Student: An aspartate on one of the target's helices sits close to another aspartate in the antibody's light chain. The target is an anti-sigma factor antagonist from unclassified Spirochaetota, or possibly one domain of it: MVMRMKVSSEKKEKYTLISVKGTLSIENISPFEALLNKTVEEKSHILIDLSELTFIDSSSLGIIVVYFTKSERNERNFALLNVNPDIMQMFRITGLDKRIKIFRDDREAEAALGLGS

The starting Fv, numbered sequentially along each chain, is: VH: QVQLVQSGAEVKKPGASVKVSCKASGYNFTLDFMHWVRQAPGQGLEWMGNIIPGDGMTNYAEKFKNRVTMTRDTSISTAYMELSRLRSDDTAVYYCARFEVLIRLHYWGQGTLVTVSS VL: DIVMTQSPLSLPVTPGEPASISCRSSQNLQNSNGDNYVEWYLQKPGQSPQLLIYKASNRQSGVPDRFSGSGSGTDFTLKISRVEAEDVGVYYCFQLFFSPLTFGQGTKVEIK

Tutor: That target residue is D86. Every structure and outcome here is computed, and none comes from an experiment. We compare each mutant with the best design so far, the reference.

Student: Heavy-chain E100 and I103 make no steady contact, and light-chain L101 rests on target I93. Which way does heavy-chain E100S + I103T with light-chain L101W shift affinity?

Tutor: Sharply downward, by prediction. No reliable pose emerges. Tryptophan may be too bulky beside I93, but the replacements can't be separated.

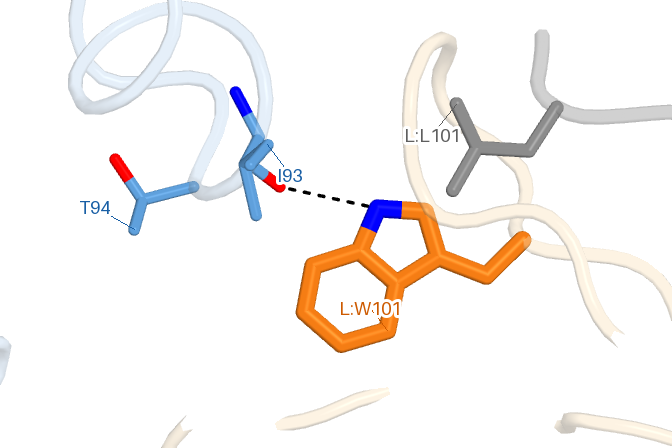
Light-chain L101W near target I93 and T94, with the old side chain gray, the new one orange and the target blue. These views use one predicted model apiece and draw its polar contacts as dashes; some don't hold up in repeat predictions, and the text doesn't count them.

Student: Heavy-chain L31 grazes target I26, S58 and S59, while I52 lies against target T94. What does L31W + I52H do to binding?

Tutor: Predicted binding becomes much weaker. The model can't place this mutant with confidence, so no contacts explain the loss.

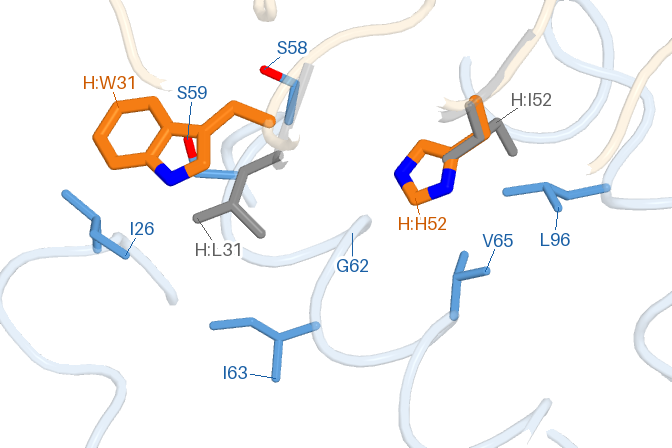
Heavy-chain L31W + I52H, overlaid on the reference pose, with target I26, S58, S59 and V65.

Student: Heavy-chain D32 only brushes target S58. Does D32N make a weaker binder?

Tutor: No, a stronger one in the prediction, and it becomes the reference. N32 hydrogen-bonds to target S59, and heavy-chain L31 and F33 gain packing on target I63 and L96, respectively. A neutral amide probably costs less to bury beside the serines than a charged carboxylate.

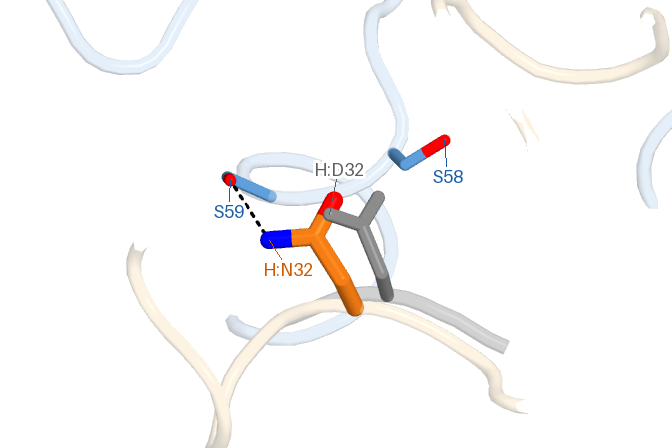
Heavy-chain D32N beside target S58 and S59.

Student: Heavy-chain M57 contacts target L96 and R99. Light-chain Y37 hydrogen-bonds to target D86 and touches Q89. Is heavy-chain M57V + light-chain Y37F neutral?

Tutor: No, it's predicted to be detrimental. Valine keeps only R99, and phenylalanine, lacking a hydroxyl, loses the bond to D86. Either loss could matter.

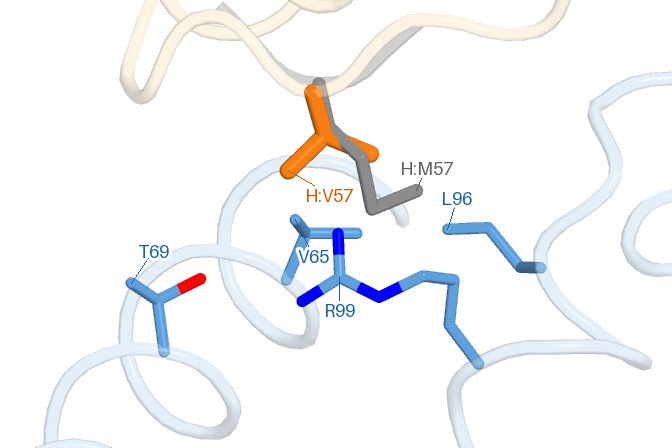
Heavy-chain M57V with target V65, T69, L96 and R99.

Student: Heavy-chain L31 now packs against target S59 and I63. Does L31I make a better binder?

Tutor: No, it's computed to be about the same, so the reference stays. Isoleucine covers target G62 and I63, suggesting either aliphatic shape fits. Meanwhile, light-chain N31 and S32 pick up target D86 as Y37 lets go.

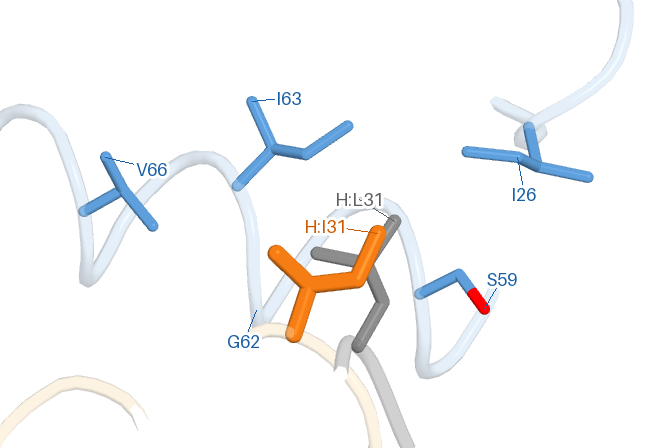
Heavy-chain L31I near target S59, G62 and I63.

Student: Heavy-chain M57 lies on target L96 and R99. Light-chain L96 touches target I93, and its backbone bonds to Q89. What do you expect from heavy-chain M57R + light-chain L96F?

Tutor: Probably diminished binding. Arginine forms a salt bridge with target E72 but brings positive charge near R99, and light-chain F96 loses the backbone bond. Those costs may outweigh the bridge.

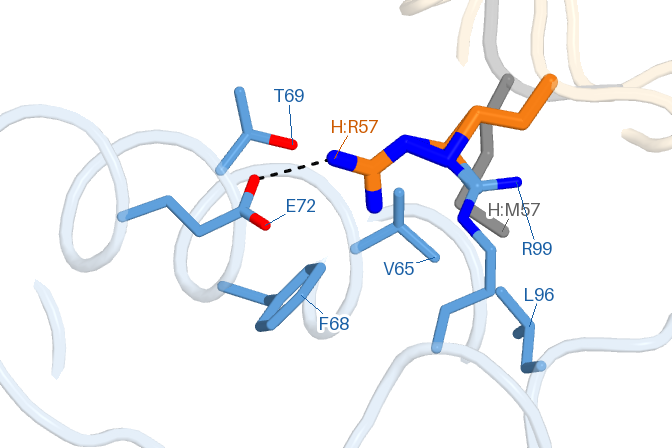
Heavy-chain M57R with target F68, E72 and R99.

Student: Heavy-chain F33 sits against target L61, T94 and L96, and heavy-chain D55 hydrogen-bonds to target T69. Where does F33K + D55T take affinity?

Tutor: Affinity likely drops. The antibody adopts a different pose, with lysine pairing with target E27 and D57 and threonine making only glancing contacts. A charge probably suits the original, largely hydrophobic patch poorly, though both replacements may contribute.

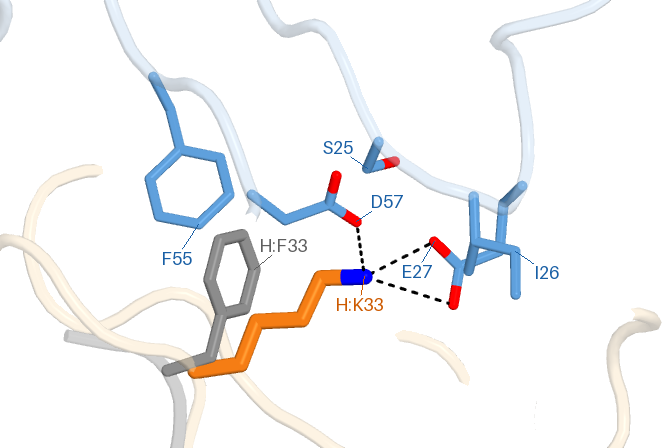
Heavy-chain F33K near target E27, F55 and D57, with the reference overlaid on the mutant's pose.

Student: Heavy-chain F99 touches target I93. Light-chain F97 leans on target Q89 and bonds to it through its backbone. What follows from heavy-chain F99Y + light-chain F97W?

Tutor: Predicted binding is essentially unchanged, and we keep the reference. Tyrosine loses steady contact, while tryptophan preserves both interactions with Q89. A backbone bond needn't depend on which ring is attached.

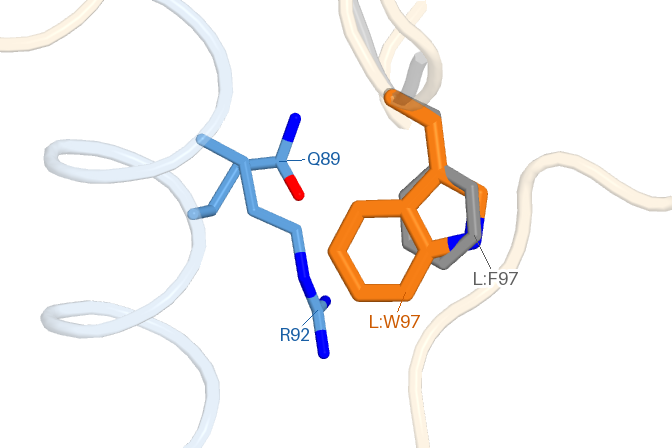
Light-chain F97W beside target Q89 and R92.

Student: Light-chain D35 is the aspartate near target D86, and light-chain F97 still holds target Q89. Does D35H + F97Y weaken the binder?

Tutor: No, it's predicted to be far stronger, and becomes the reference. Histidine packs against D86 and hydrogen-bonds to it, while tyrosine retains the Q89 contacts. Heavy-chain N59 gains a bond to the target T94 backbone, although light-chain K55 loses its salt bridge to D86. Relieving charge repulsion is a plausible reason, but neither replacement is tested alone.

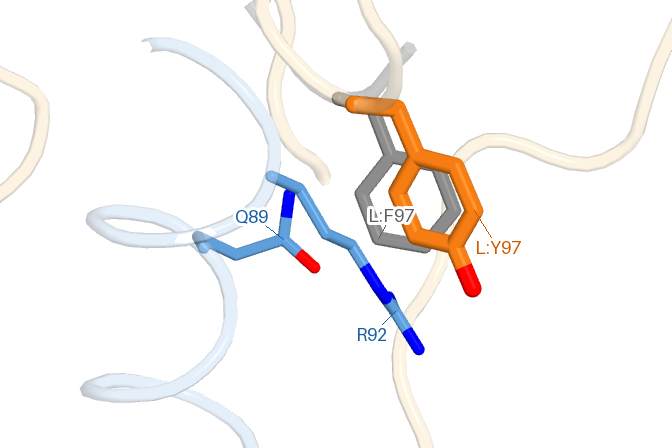
Light-chain F97Y beside target Q89 and R92.

Student: Heavy-chain F33 rests on target T94 and L96. Is F33Y neutral?

Tutor: No, it's very detrimental in the model. Tyrosine keeps T94 but loses L96. Heavy-chain N59 shifts its bond to the target I93 backbone, and heavy-chain E100 releases target S58. The hydroxyl probably fits badly in this nonpolar spot and displaces its neighbours.

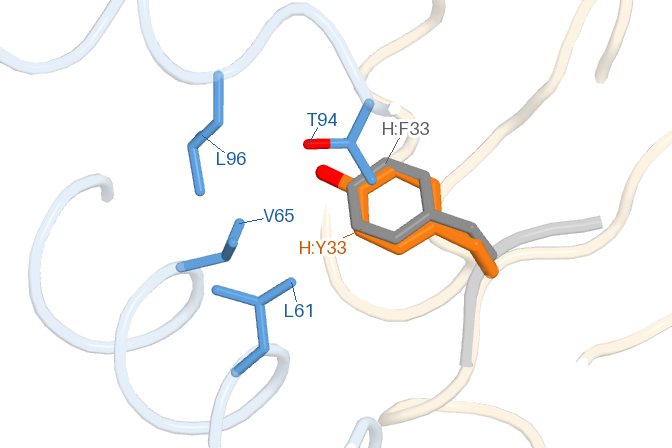
Heavy-chain F33Y among target L61, V65, T94 and L96.

Student: In the heavy chain, N28 skims target S59, I52 contacts target V65, and V101 nestles against target Q89, M90 and I93. Does N28I + I52V + V101F make a better binder?

Tutor: No, a much worse one by prediction. I28 reaches target I26, but V52 scarcely reaches V65, and F101 only brushes the target, around F55 to S58 and M90. Perhaps the ring can't fit where valine does, though that isn't isolated.

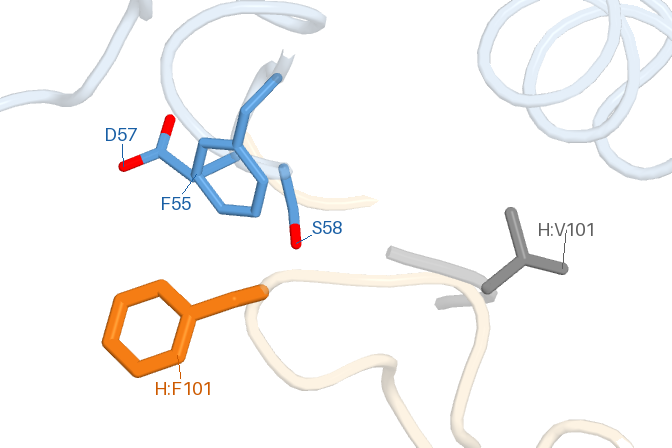
Heavy-chain V101F near target F55, D57 and S58, with the reference overlaid on the mutant's pose.

Student: Light-chain N31 hydrogen-bonds to target D86 and the P85 backbone. What is the expected outcome of N31K?

Tutor: Probably greatly diminished binding. Lysine finds no steady partner, and heavy-chain bonds to target T94 and S58 disappear too. Despite its favorable charge, it seems unable to reproduce the short amide's geometry.

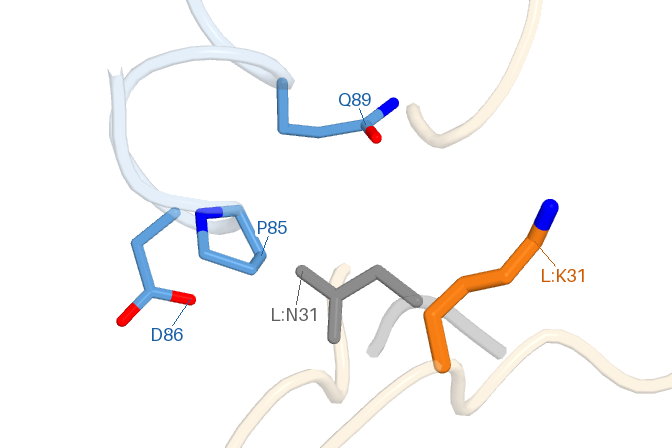
Light-chain N31K near target P85, D86 and Q89.

Student: Heavy-chain G54 has no steady contact, heavy-chain M57 touches target V65, F68 and R99, and light-chain F98 lies on target R92. Which way does affinity move with heavy-chain G54A + M57V and light-chain F98Q?

Tutor: Affinity likely rises, and this becomes the reference. Alanine grazes target V66, valine keeps R99, and glutamine keeps R92. Heavy-chain D55 gains a salt bridge to target R99, which may help. M57V also appears in the weaker mutant with light-chain Y37F, so we can't credit it alone.

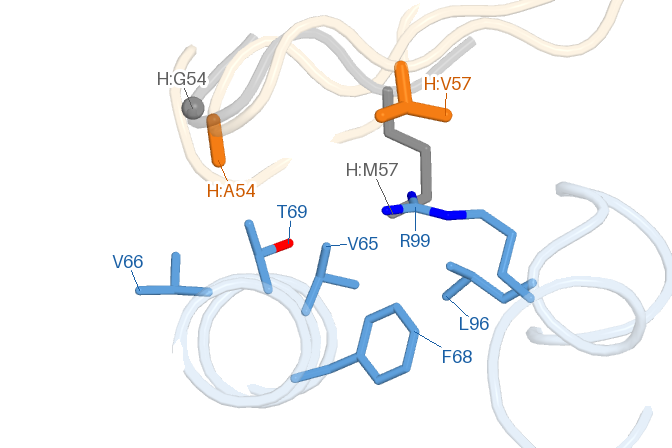
Heavy-chain G54A + M57V with target V65, V66, F68 and R99.

Student: Heavy-chain L102 packs against target D86, I87 and M90. Light-chain N33 hydrogen-bonds to target N84 and D86, and H35 to D86. How does heavy-chain L102I with light-chain N33Y + H35K affect binding?

Tutor: Hardly at all in the prediction, so the reference stands. Isoleucine contacts target F55 and M90, tyrosine packs without hydrogen bonds, and lysine forms a salt bridge with D86. Gains and losses may cancel.

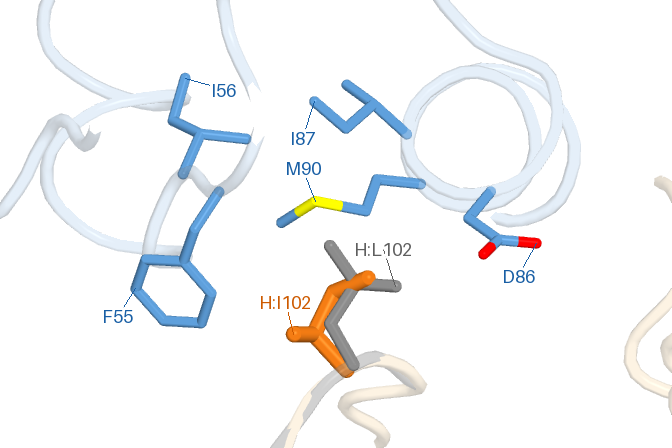
Heavy-chain L102I among target F55, D86, I87 and M90.

Student: Heavy-chain L31 covers target S59, G62 and I63, and heavy-chain F33 covers target T94 and L96. Is L31I + F33L a weaker binder?

Tutor: No, predicted binding is about level, and the reference stays. L33 meets target S58, I93 and T94. The loop's backbone bonds to S58, replacing the serine bonds of heavy-chain N32. Leucine's nonpolar character may explain why it is tolerated.

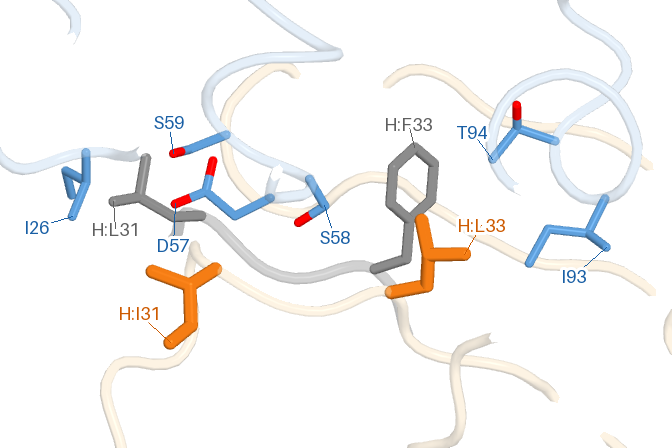
Heavy-chain L31I + F33L near target I26, S58, I93 and T94, with the reference overlaid on the mutant's pose.

Student: Heavy-chain I52 touches target V65, and light-chain L101 touches target I93. Is heavy-chain I52Q + light-chain L101F neutral?

Tutor: No, it's computed to be detrimental. Both keep their partners, but heavy-chain N50 and N59 lose contacts with target T94. Added polarity or bulk may shift the fit, though the contacts don't say which.

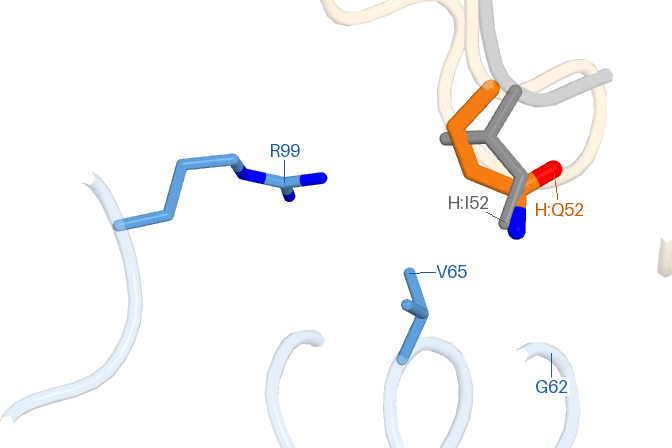
Heavy-chain I52Q with target G62, V65 and R99.

Student: Which design comes out best overall?

Tutor: The one carrying heavy-chain D32N + G54A + M57V and light-chain D35H + F97Y + F98Q. It has a confidently modelled interface and is predicted to bind far better than the start: VH: QVQLVQSGAEVKKPGASVKVSCKASGYNFTLNFMHWVRQAPGQGLEWMGNIIPADGVTNYAEKFKNRVTMTRDTSISTAYMELSRLRSDDTAVYYCARFEVLIRLHYWGQGTLVTVSS VL: DIVMTQSPLSLPVTPGEPASISCRSSQNLQNSNGHNYVEWYLQKPGQSPQLLIYKASNRQSGVPDRFSGSGSGTDFTLKISRVEAEDVGVYYCFQLYQSPLTFGQGTKVEIK

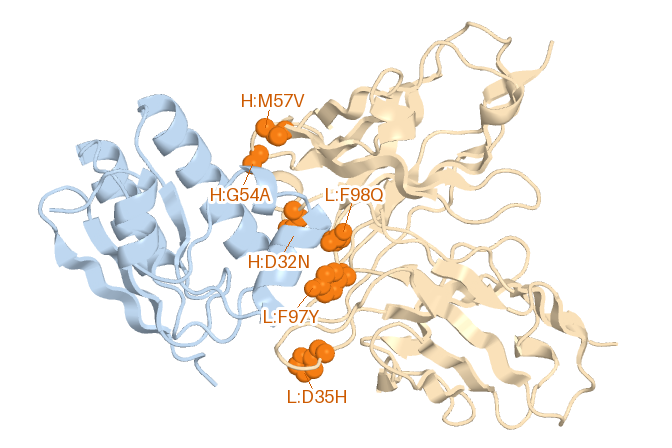
The final complex, with the target pale blue, the binder pale orange and side chains that differ from the start as orange spheres.

Student: So what does this target want from a binder?

Tutor: The predictions favor hydrogen-bond donors around target D86, supplied by light-chain N31, N33, H35 and Y37, and a neutral amide at heavy-chain 32 for target S58 and S59. They favor phenylalanine at heavy-chain 33 against target T94 and L96, with leucine tolerated in one combination. Aliphatic side chains suit heavy-chain 31, 52, 101 and 102 and light-chain 101, covering target I63, V65, M90 and I93. Heavy-chain D55 offers an acid to target R99.

They argue most clearly against tyrosine at heavy-chain 33 and lysine at light-chain 31. Less certainly, since those replacements come in groups, they discourage an acid at light-chain 35, positive charge at heavy-chain 33 or 57, and large rings at position 101 of either chain.